Lessons from a minibinder designed against an SMI1 / KNR4 family protein

The target was an SMI1 / KNR4 family (SUKH-1) protein from Duganella sp. CF458.

Target sequence: MADFGDLEQALGYLLPESFKQHYIRYNGGAPSDTQVPGDDAWEPTEVAMFYSIKHPLPGQDSTSEMLNHFQAMRAKRVIPDFFLPFAWDPGGNFFGLDLRDEGVAYYATDVFDPALSQAENYKKAQRHVARSFEHFLEILEPNPDASW

Starting binder: SIAERVAREAGLGEEYEKVKEILINNPPPSKDDSYRLNWLKKALEQPDRDSRRKGAKYLYRIFRAKFKRSGSELFKIIADFFESAIEFFER

This is the structural model for those sequences.
Amino acid sequence: MADFGDLEQALGYLLPESFKQHYIRYNGGAPSDTQVPGDDAWEPTEVAMFYSIKHPLPGQDSTSEMLNHFQAMRAKRVIPDFFLPFAWDPGGNFFGLDLRDEGVAYYATDVFDPALSQAENYKKAQRHVARSFEHFLEILEPNPDASW
Amino acid sequence: SIAERVAREAGLGEEYEKVKEILINNPPPSKDDSYRLNWLKKALEQPDRDSRRKGAKYLYRIFRAKFKRSGSELFKIIADFFESAIEFFER
């Protein structure tokens, strides 16, 4: 059963309609266009995989499911409660929804400092990527160098 | 292993073992200890030299960026390995 209600209840936030519509059609997995363009401060990065809802991805454990992953990262105090990771890059960093404004951010956990609060770690290491999930899907580009 | 043999043929056998150890001991928070190792193996186990070069270049860029952002010597060691591998595969 589609359980956006269960996910929303666990998060304490409503999910954007475009996000729900995407997951109705494509429940996780690897995109064909992977590259997130860089800017003056950030190198380009890649989407490796979208987390799935309710059904683990092939060859992955239950933490490939979005809610399970969110709960695991909350338990480890890695993410603030308003950041829902929906994809990972090849190095294991996150793309996620900022549930407060429906924007998309990249969170580079490479600089994670356990002595800092979750909010402080996120603030120092996040990059705003797109104004919405729909916009995020629109900016993805082919990367022929990712095929090897 | 194929990846180990390829690294030894490139003259990078000791470097490969060090990089493998770093990757196993330093997984990202969301992944287990095999995640980054599997990317290393995938690149080196490509069937031909040009595909290995492309994989090494892709991973070089990733770990170079991680070094730039974190200052971590561990990521520099990994990036340097892939830089050396690119150079060998380009010959």

Nothing was measured at the bench; every structure and every effect on binding is a model's prediction.

1. The first design combined G55A and Y58F in binder helix 4. G55 had grazed target W148, while Y58 lay against target E46, P90, A146 and W148. The predicted consequence was stronger binding, and this became the current lead. A55 now rested on W148, F58 kept the tyrosine's partners, and binder K42 and L59 gained contacts with W148. A snugger nonpolar seat for that tryptophan probably helped, though neither mutation was tested alone.

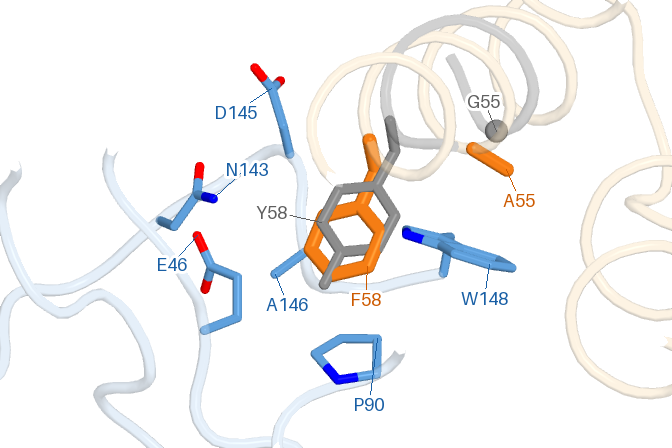
Y58F and G55A near target E46, P90, A146 and W148, with old side chains gray, new ones orange and target residues blue. Throughout, dashed lines are the polar contacts of just the one model drawn; the text follows the consensus of the predictions, so the two can differ.

2. Next came S30R, F58Q and L59Q. In the lead, loop residue S30 touched target H69, M73 and F94, F58 covered the patch around P90 and W148, and L59 met W148. The computed call was far worse. No reliable binding arrangement emerged. Polar glutamines may have spoiled the seat for W148, or arginine may have crowded the loop.

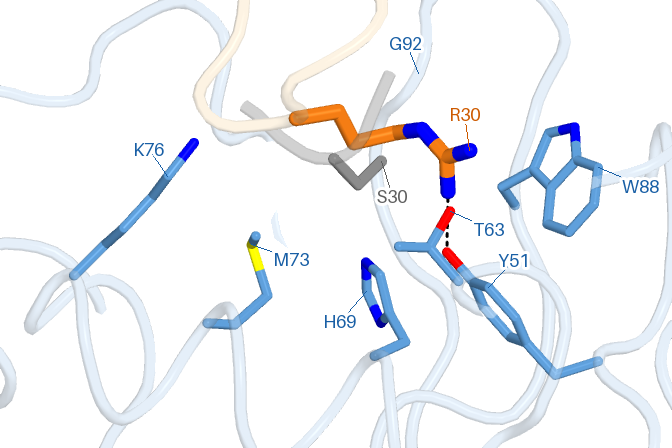
S30R near target H69, M73 and G92.

3. P28T and K31P altered the binder loop, where P28 lay against target G91 and G92, and K31 against W88. With the current lead as baseline, the pair lowered predicted affinity. T28 found no lasting partner, P31 met target H69 instead, and binder Y35 lost its hydrogen bond to W88. Relocating a rigid proline plausibly reshaped the loop.

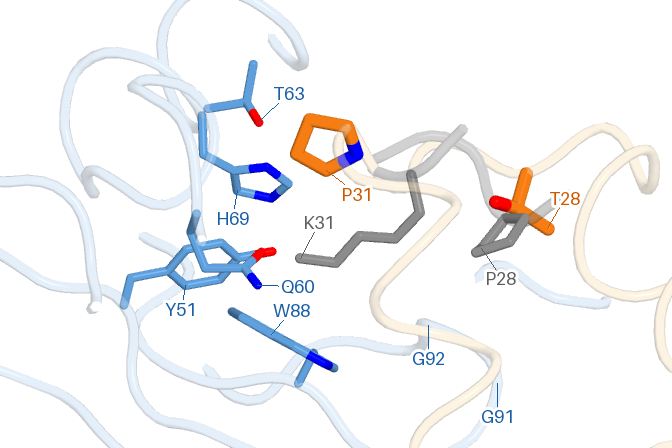
K31P and P28T near target H69, W88, G91 and G92.

4. This design carried R36I, F58L and K66M. Binder R36 had hydrogen-bonded to the target G91 backbone, R36 and K66 both formed salt bridges with target D110, and F58 covered the P90 and W148 patch. The modelled effect on binding, judged against the current lead, was a reduction. I36 only brushed G91, M66 stayed beside D110 without a charge to offer, and L58 no longer reached P90. Lost charge pairing and a smaller side chain at 58 could each have contributed.

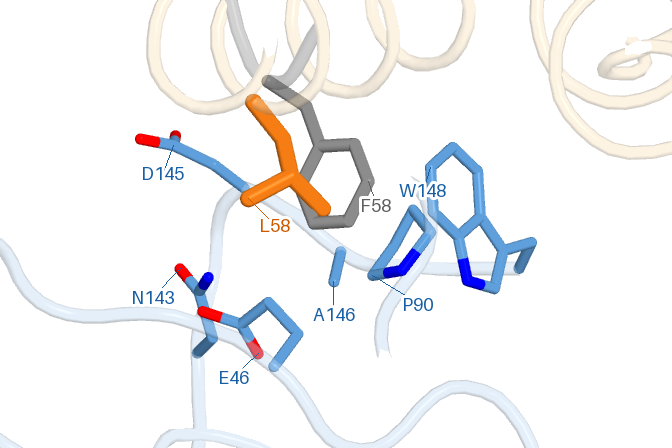
F58L near target E46, P90, A146 and W148.

5. W39L changed a helix 3 residue that lay against target P90 and W148 and hydrogen-bonded to the P90 backbone. In the model, this mutation strengthened binding, and it was carried forward into the current lead. L39 only skimmed those residues, while binder S30 regained a hydrogen bond to the target G92 backbone and left H69 and M73. The contacts did not readily explain the gain; perhaps less bulk let the surfaces settle together.

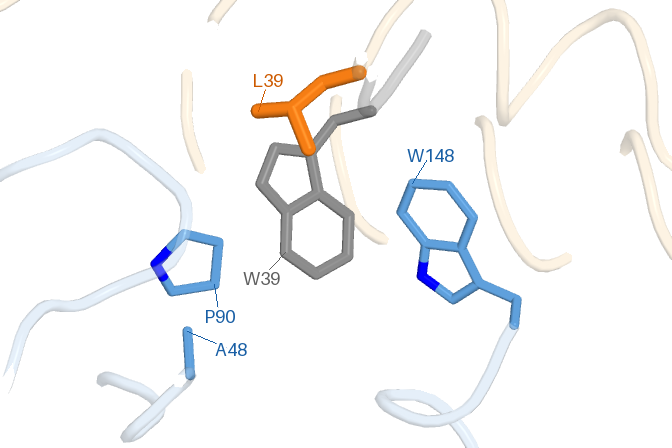
W39L near target P90 and W148.

6. F58A removed the ring that touched target E46, P90, A146 and W148. The predicted consequence was greatly weakened binding. A58 reached only W148, and binder A43 lost its own contact with that tryptophan. As a lone mutation, it showed how much depended on position 58, probably because a broad ring spanned a surface that a methyl group could not.

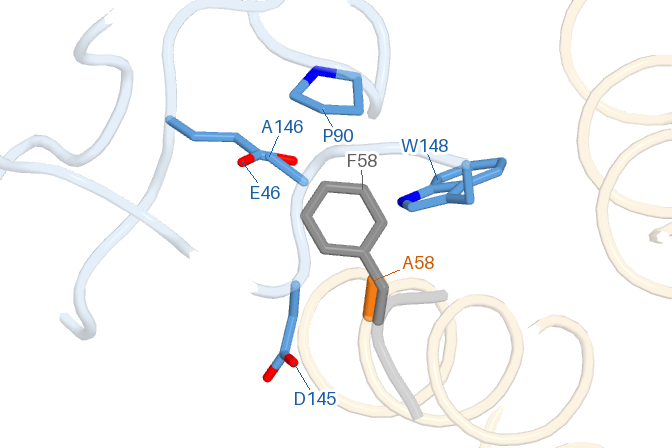
F58A near target E46, P90, A146 and W148.

7. A43T, Q46A and F58L were combined. All three original binder residues touched target W148, and F58 also met E46, P90 and A146. The model's call was far worse. T43 and A46 held no persistent contact, L58 lost A146, and binder D32 came near the like-charged target D61. Thinning the enclosure around W148 was a likely cause, with no single mutation identifiable as responsible.

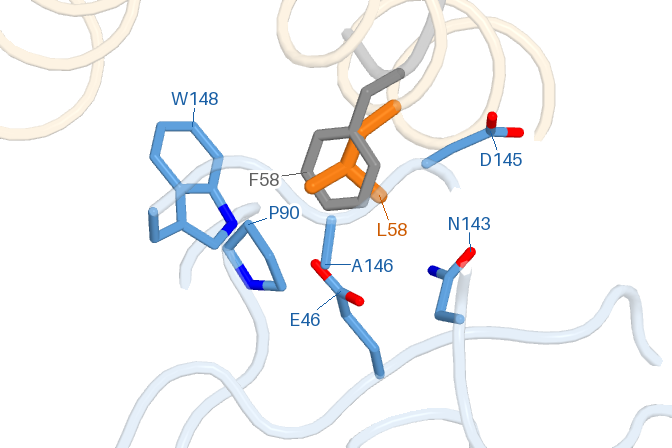
F58L near target E46, P90, A146 and W148.

8. S30Y, A55Y and K66R followed. S30 had touched target F94 and hydrogen-bonded to the G92 backbone, A55 sat against W148, and K66 met G91 and paired with D110. Relative to the current lead, predicted affinity fell sharply. The binder shifted: Y30 reached target M73, K76, V78, T109 and F112, and R66 paired with E43 and D110, but Y55 left W148 and merely grazed D145. Bulky tyrosines may have forced the move, and the new contacts evidently did not compensate.

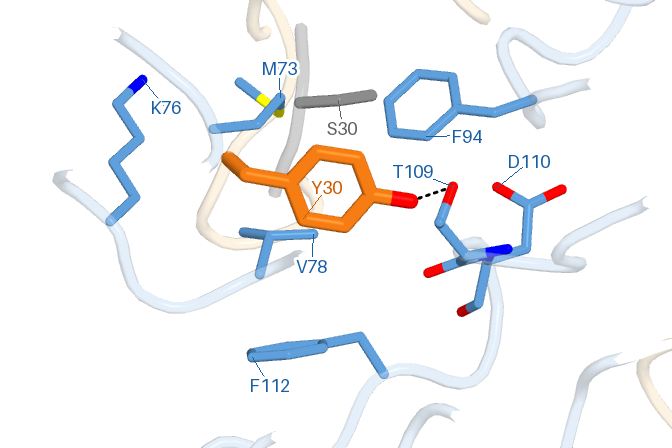
S30Y near target M73, K76, T109 and F112, with the old binder laid onto the new pose.

9. This design introduced S30R, Q46H and A65S. Binder S30 had engaged target G92 and F94, Q46 lay on W148, and A65 brushed E43. The computed effect on binding was a large reduction. R30 met M73 in place of the serine's partners, while H46 and S65 only grazed W148 and E43, respectively. Binder K42 and K54 lost hydrogen bonds to the backbone of target W148 and P144, suggesting a looser hold on the target's tail.

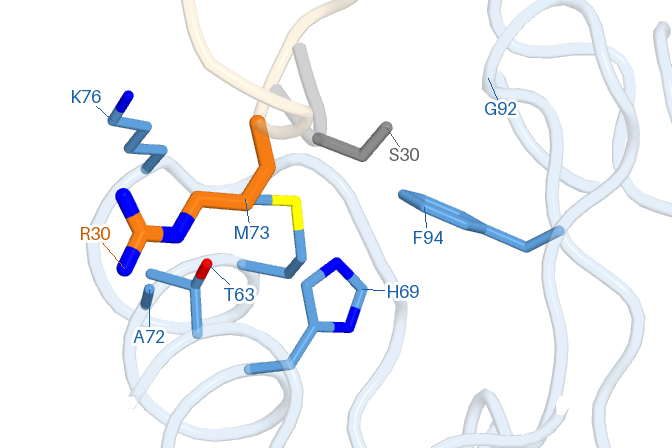
S30R near target M73, G92 and F94.

10. K42Y, A43G and Q46L changed binder residues that all touched target W148, with K42 also hydrogen-bonding to its backbone. These mutations were predicted to weaken binding greatly. The model could not place the binder with confidence. Losing the lysine's positive charge near the target's C-terminus may have mattered, and glycine may have destabilized helix 3.

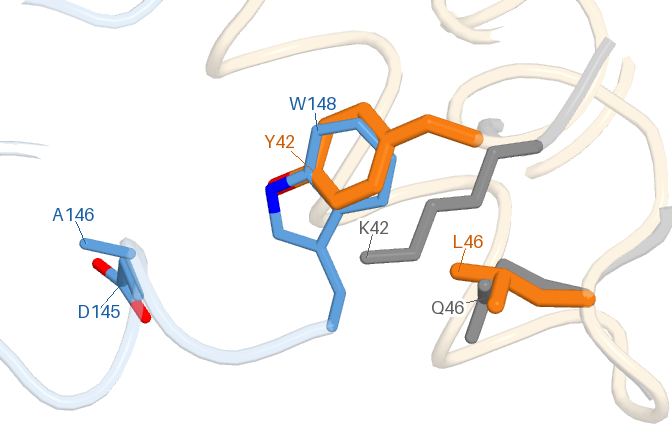
K42Y and Q46L near target D145, A146 and W148, with the variant laid onto the earlier design's pose.

11. L39A shortened a side chain that made only glancing contact with target P90 and W148. The modelled consequence was much weaker binding, with no dependable pose. Such light contacts hardly explained this. Since leucine outperformed both tryptophan and alanine, position 39 seemed to need intermediate bulk, perhaps to support the binder's own helices.

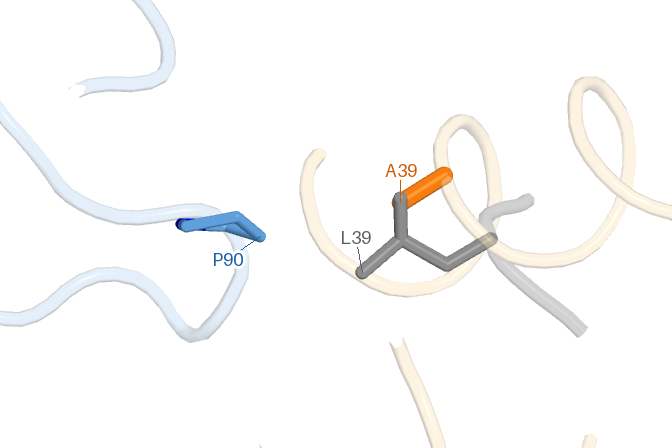
L39A near target P90.

12. S30V was paired with L39W. S30 had engaged target G92 and F94, and L39 skimmed P90 and W148. The predicted call was far worse, and the bound arrangement was uncertain. Restoring W39 made this simply design 1 plus S30V, which pointed to valine as the main problem. Its branched side chain may have suited this loop poorly.

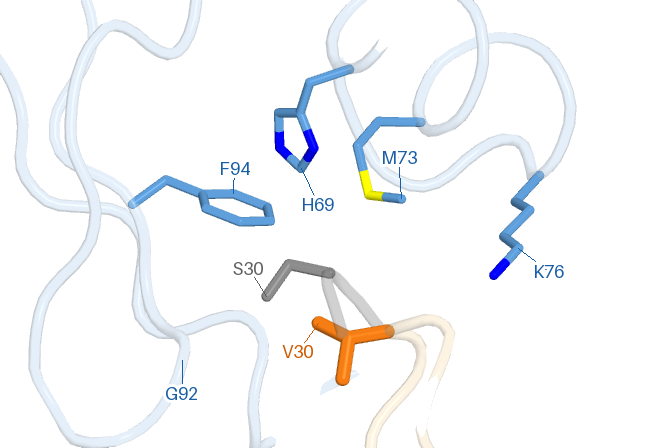
S30V near target H69, M73, G92 and F94.

13. K42D and R69Y came next. Binder K42 had held target W148 through side-chain contact and a hydrogen bond to its backbone, while binder R69 lay against target W42 and A108. Against the current lead, the pair lowered computed affinity. Y69 touched target W42, T45 and Y106 and hydrogen-bonded to R127, but D42 scarcely reached W148. Reversing the charge beside the target's acidic tail plausibly outweighed anything the tyrosine offered.

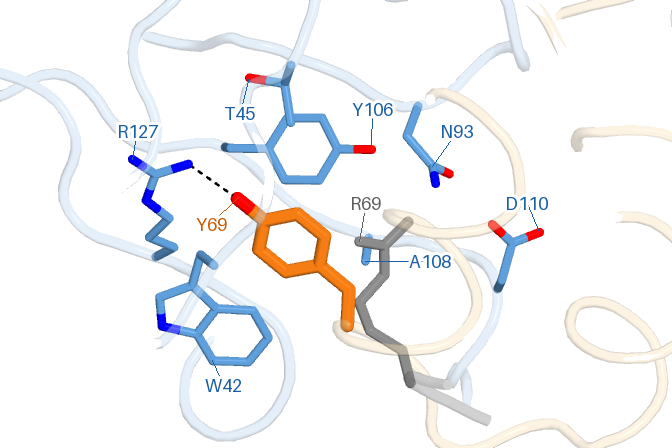
R69Y near target W42, T45, Y106 and R127.

14. S30G removed the side chain of a residue that touched target F94 and hydrogen-bonded to the G92 backbone. The predicted effect on binding was about neutral, and the lead kept its serine. G30 only brushed target H69, M73 and F94. The hydrogen bond thus appeared dispensable, and smallness seemed to matter more here.

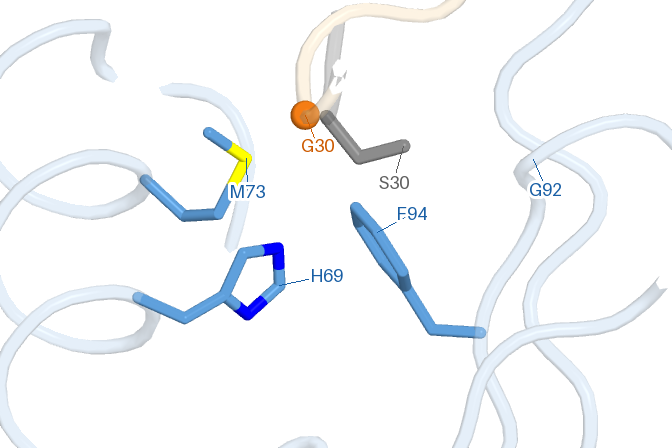
S30G near target H69, M73, G92 and F94.

15. I62D and K66T altered helix 4, where I62 rested on target P90, and K66 touched G91 and paired with D110. In the model, they weakened binding. D62 lost P90 and sat near the like-charged target D89, while T66 replaced the salt bridge to D110 with a hydrogen bond. Adding a negative charge and removing a positive one probably suited this acidic surface badly.

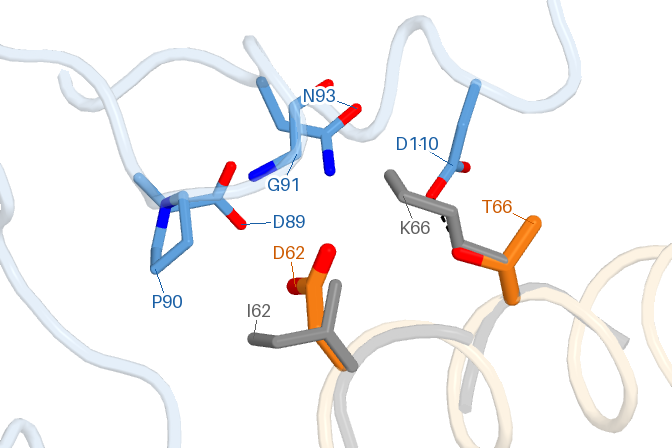
K66T and I62D near target D89, P90 and D110.

16. This design combined S30G, R36S and K68R. S30 had engaged target G92 and F94, R36 hydrogen-bonded to the G91 backbone, and K68 formed a salt bridge with E43. The predicted consequence was much stronger binding, making this the current lead. G30 lightly touched the target and S36 had no regular partner. R68 kept the bridge to E43, binder R64 joined it, and K66 gained a hydrogen bond to the G91 backbone. Because S30G alone was neutral, the gain probably involved R36S, K68R or the combination, perhaps through better charge pairing along helix 4.

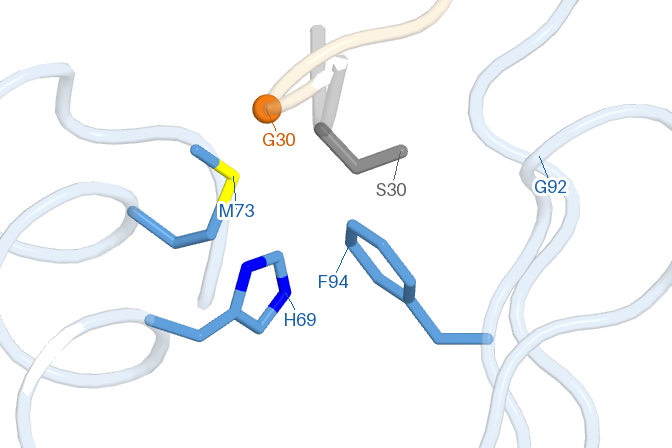
S30G near target H69, M73, G92 and F94.

Design 16 was the best overall, with a confidently modelled interface and predicted binding far better than the start. It carried S30G, R36S, W39L, G55A, Y58F and K68R.

Final binder: SIAERVAREAGLGEEYEKVKEILINNPPPGKDDSYSLNLLKKALEQPDRDSRRKAAKFLYRIFRAKFRRSGSELFKIIADFFESAIEFFER

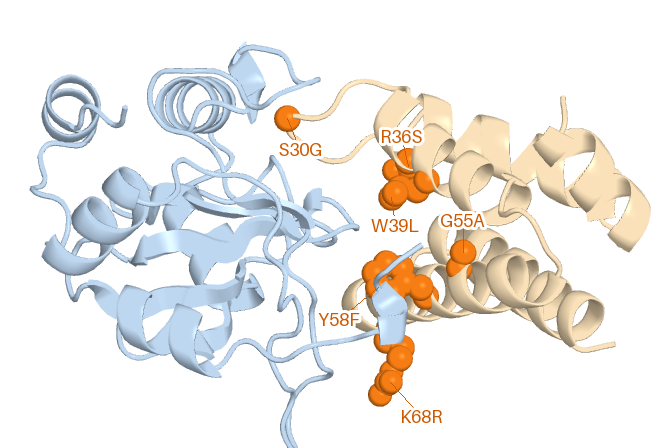
The whole final complex, with the target pale blue, the binder pale orange and the side chains that differ from the start as orange spheres.

Taken together, the predictions favored enclosing target W148 with binder K42, A43, Q46, A55, F58 and L59. Position 58 did best with an aromatic ring that also reached target P90, alongside nonpolar I62 and the hydrogen-bonding Y35. Position 39 preferred leucine, and positions 43 and 55 did best as alanine. The loop fared best with P28 against target G92, K31 against W88, and glycine or serine at 30. Positive side chains suited the acidic regions: binder K42 and K54 at the target's tail, R64 and R68 at E43, and K66 and R69 at D110.

The predictions argued against shrinking 58, alanine at 39, and larger or branched residues at 30. With less certainty, since these mutations came in groups, they also disfavored bulk at 55, acids at 42 or 62, loss of the charge at 66, and moving the proline from 28 to 31.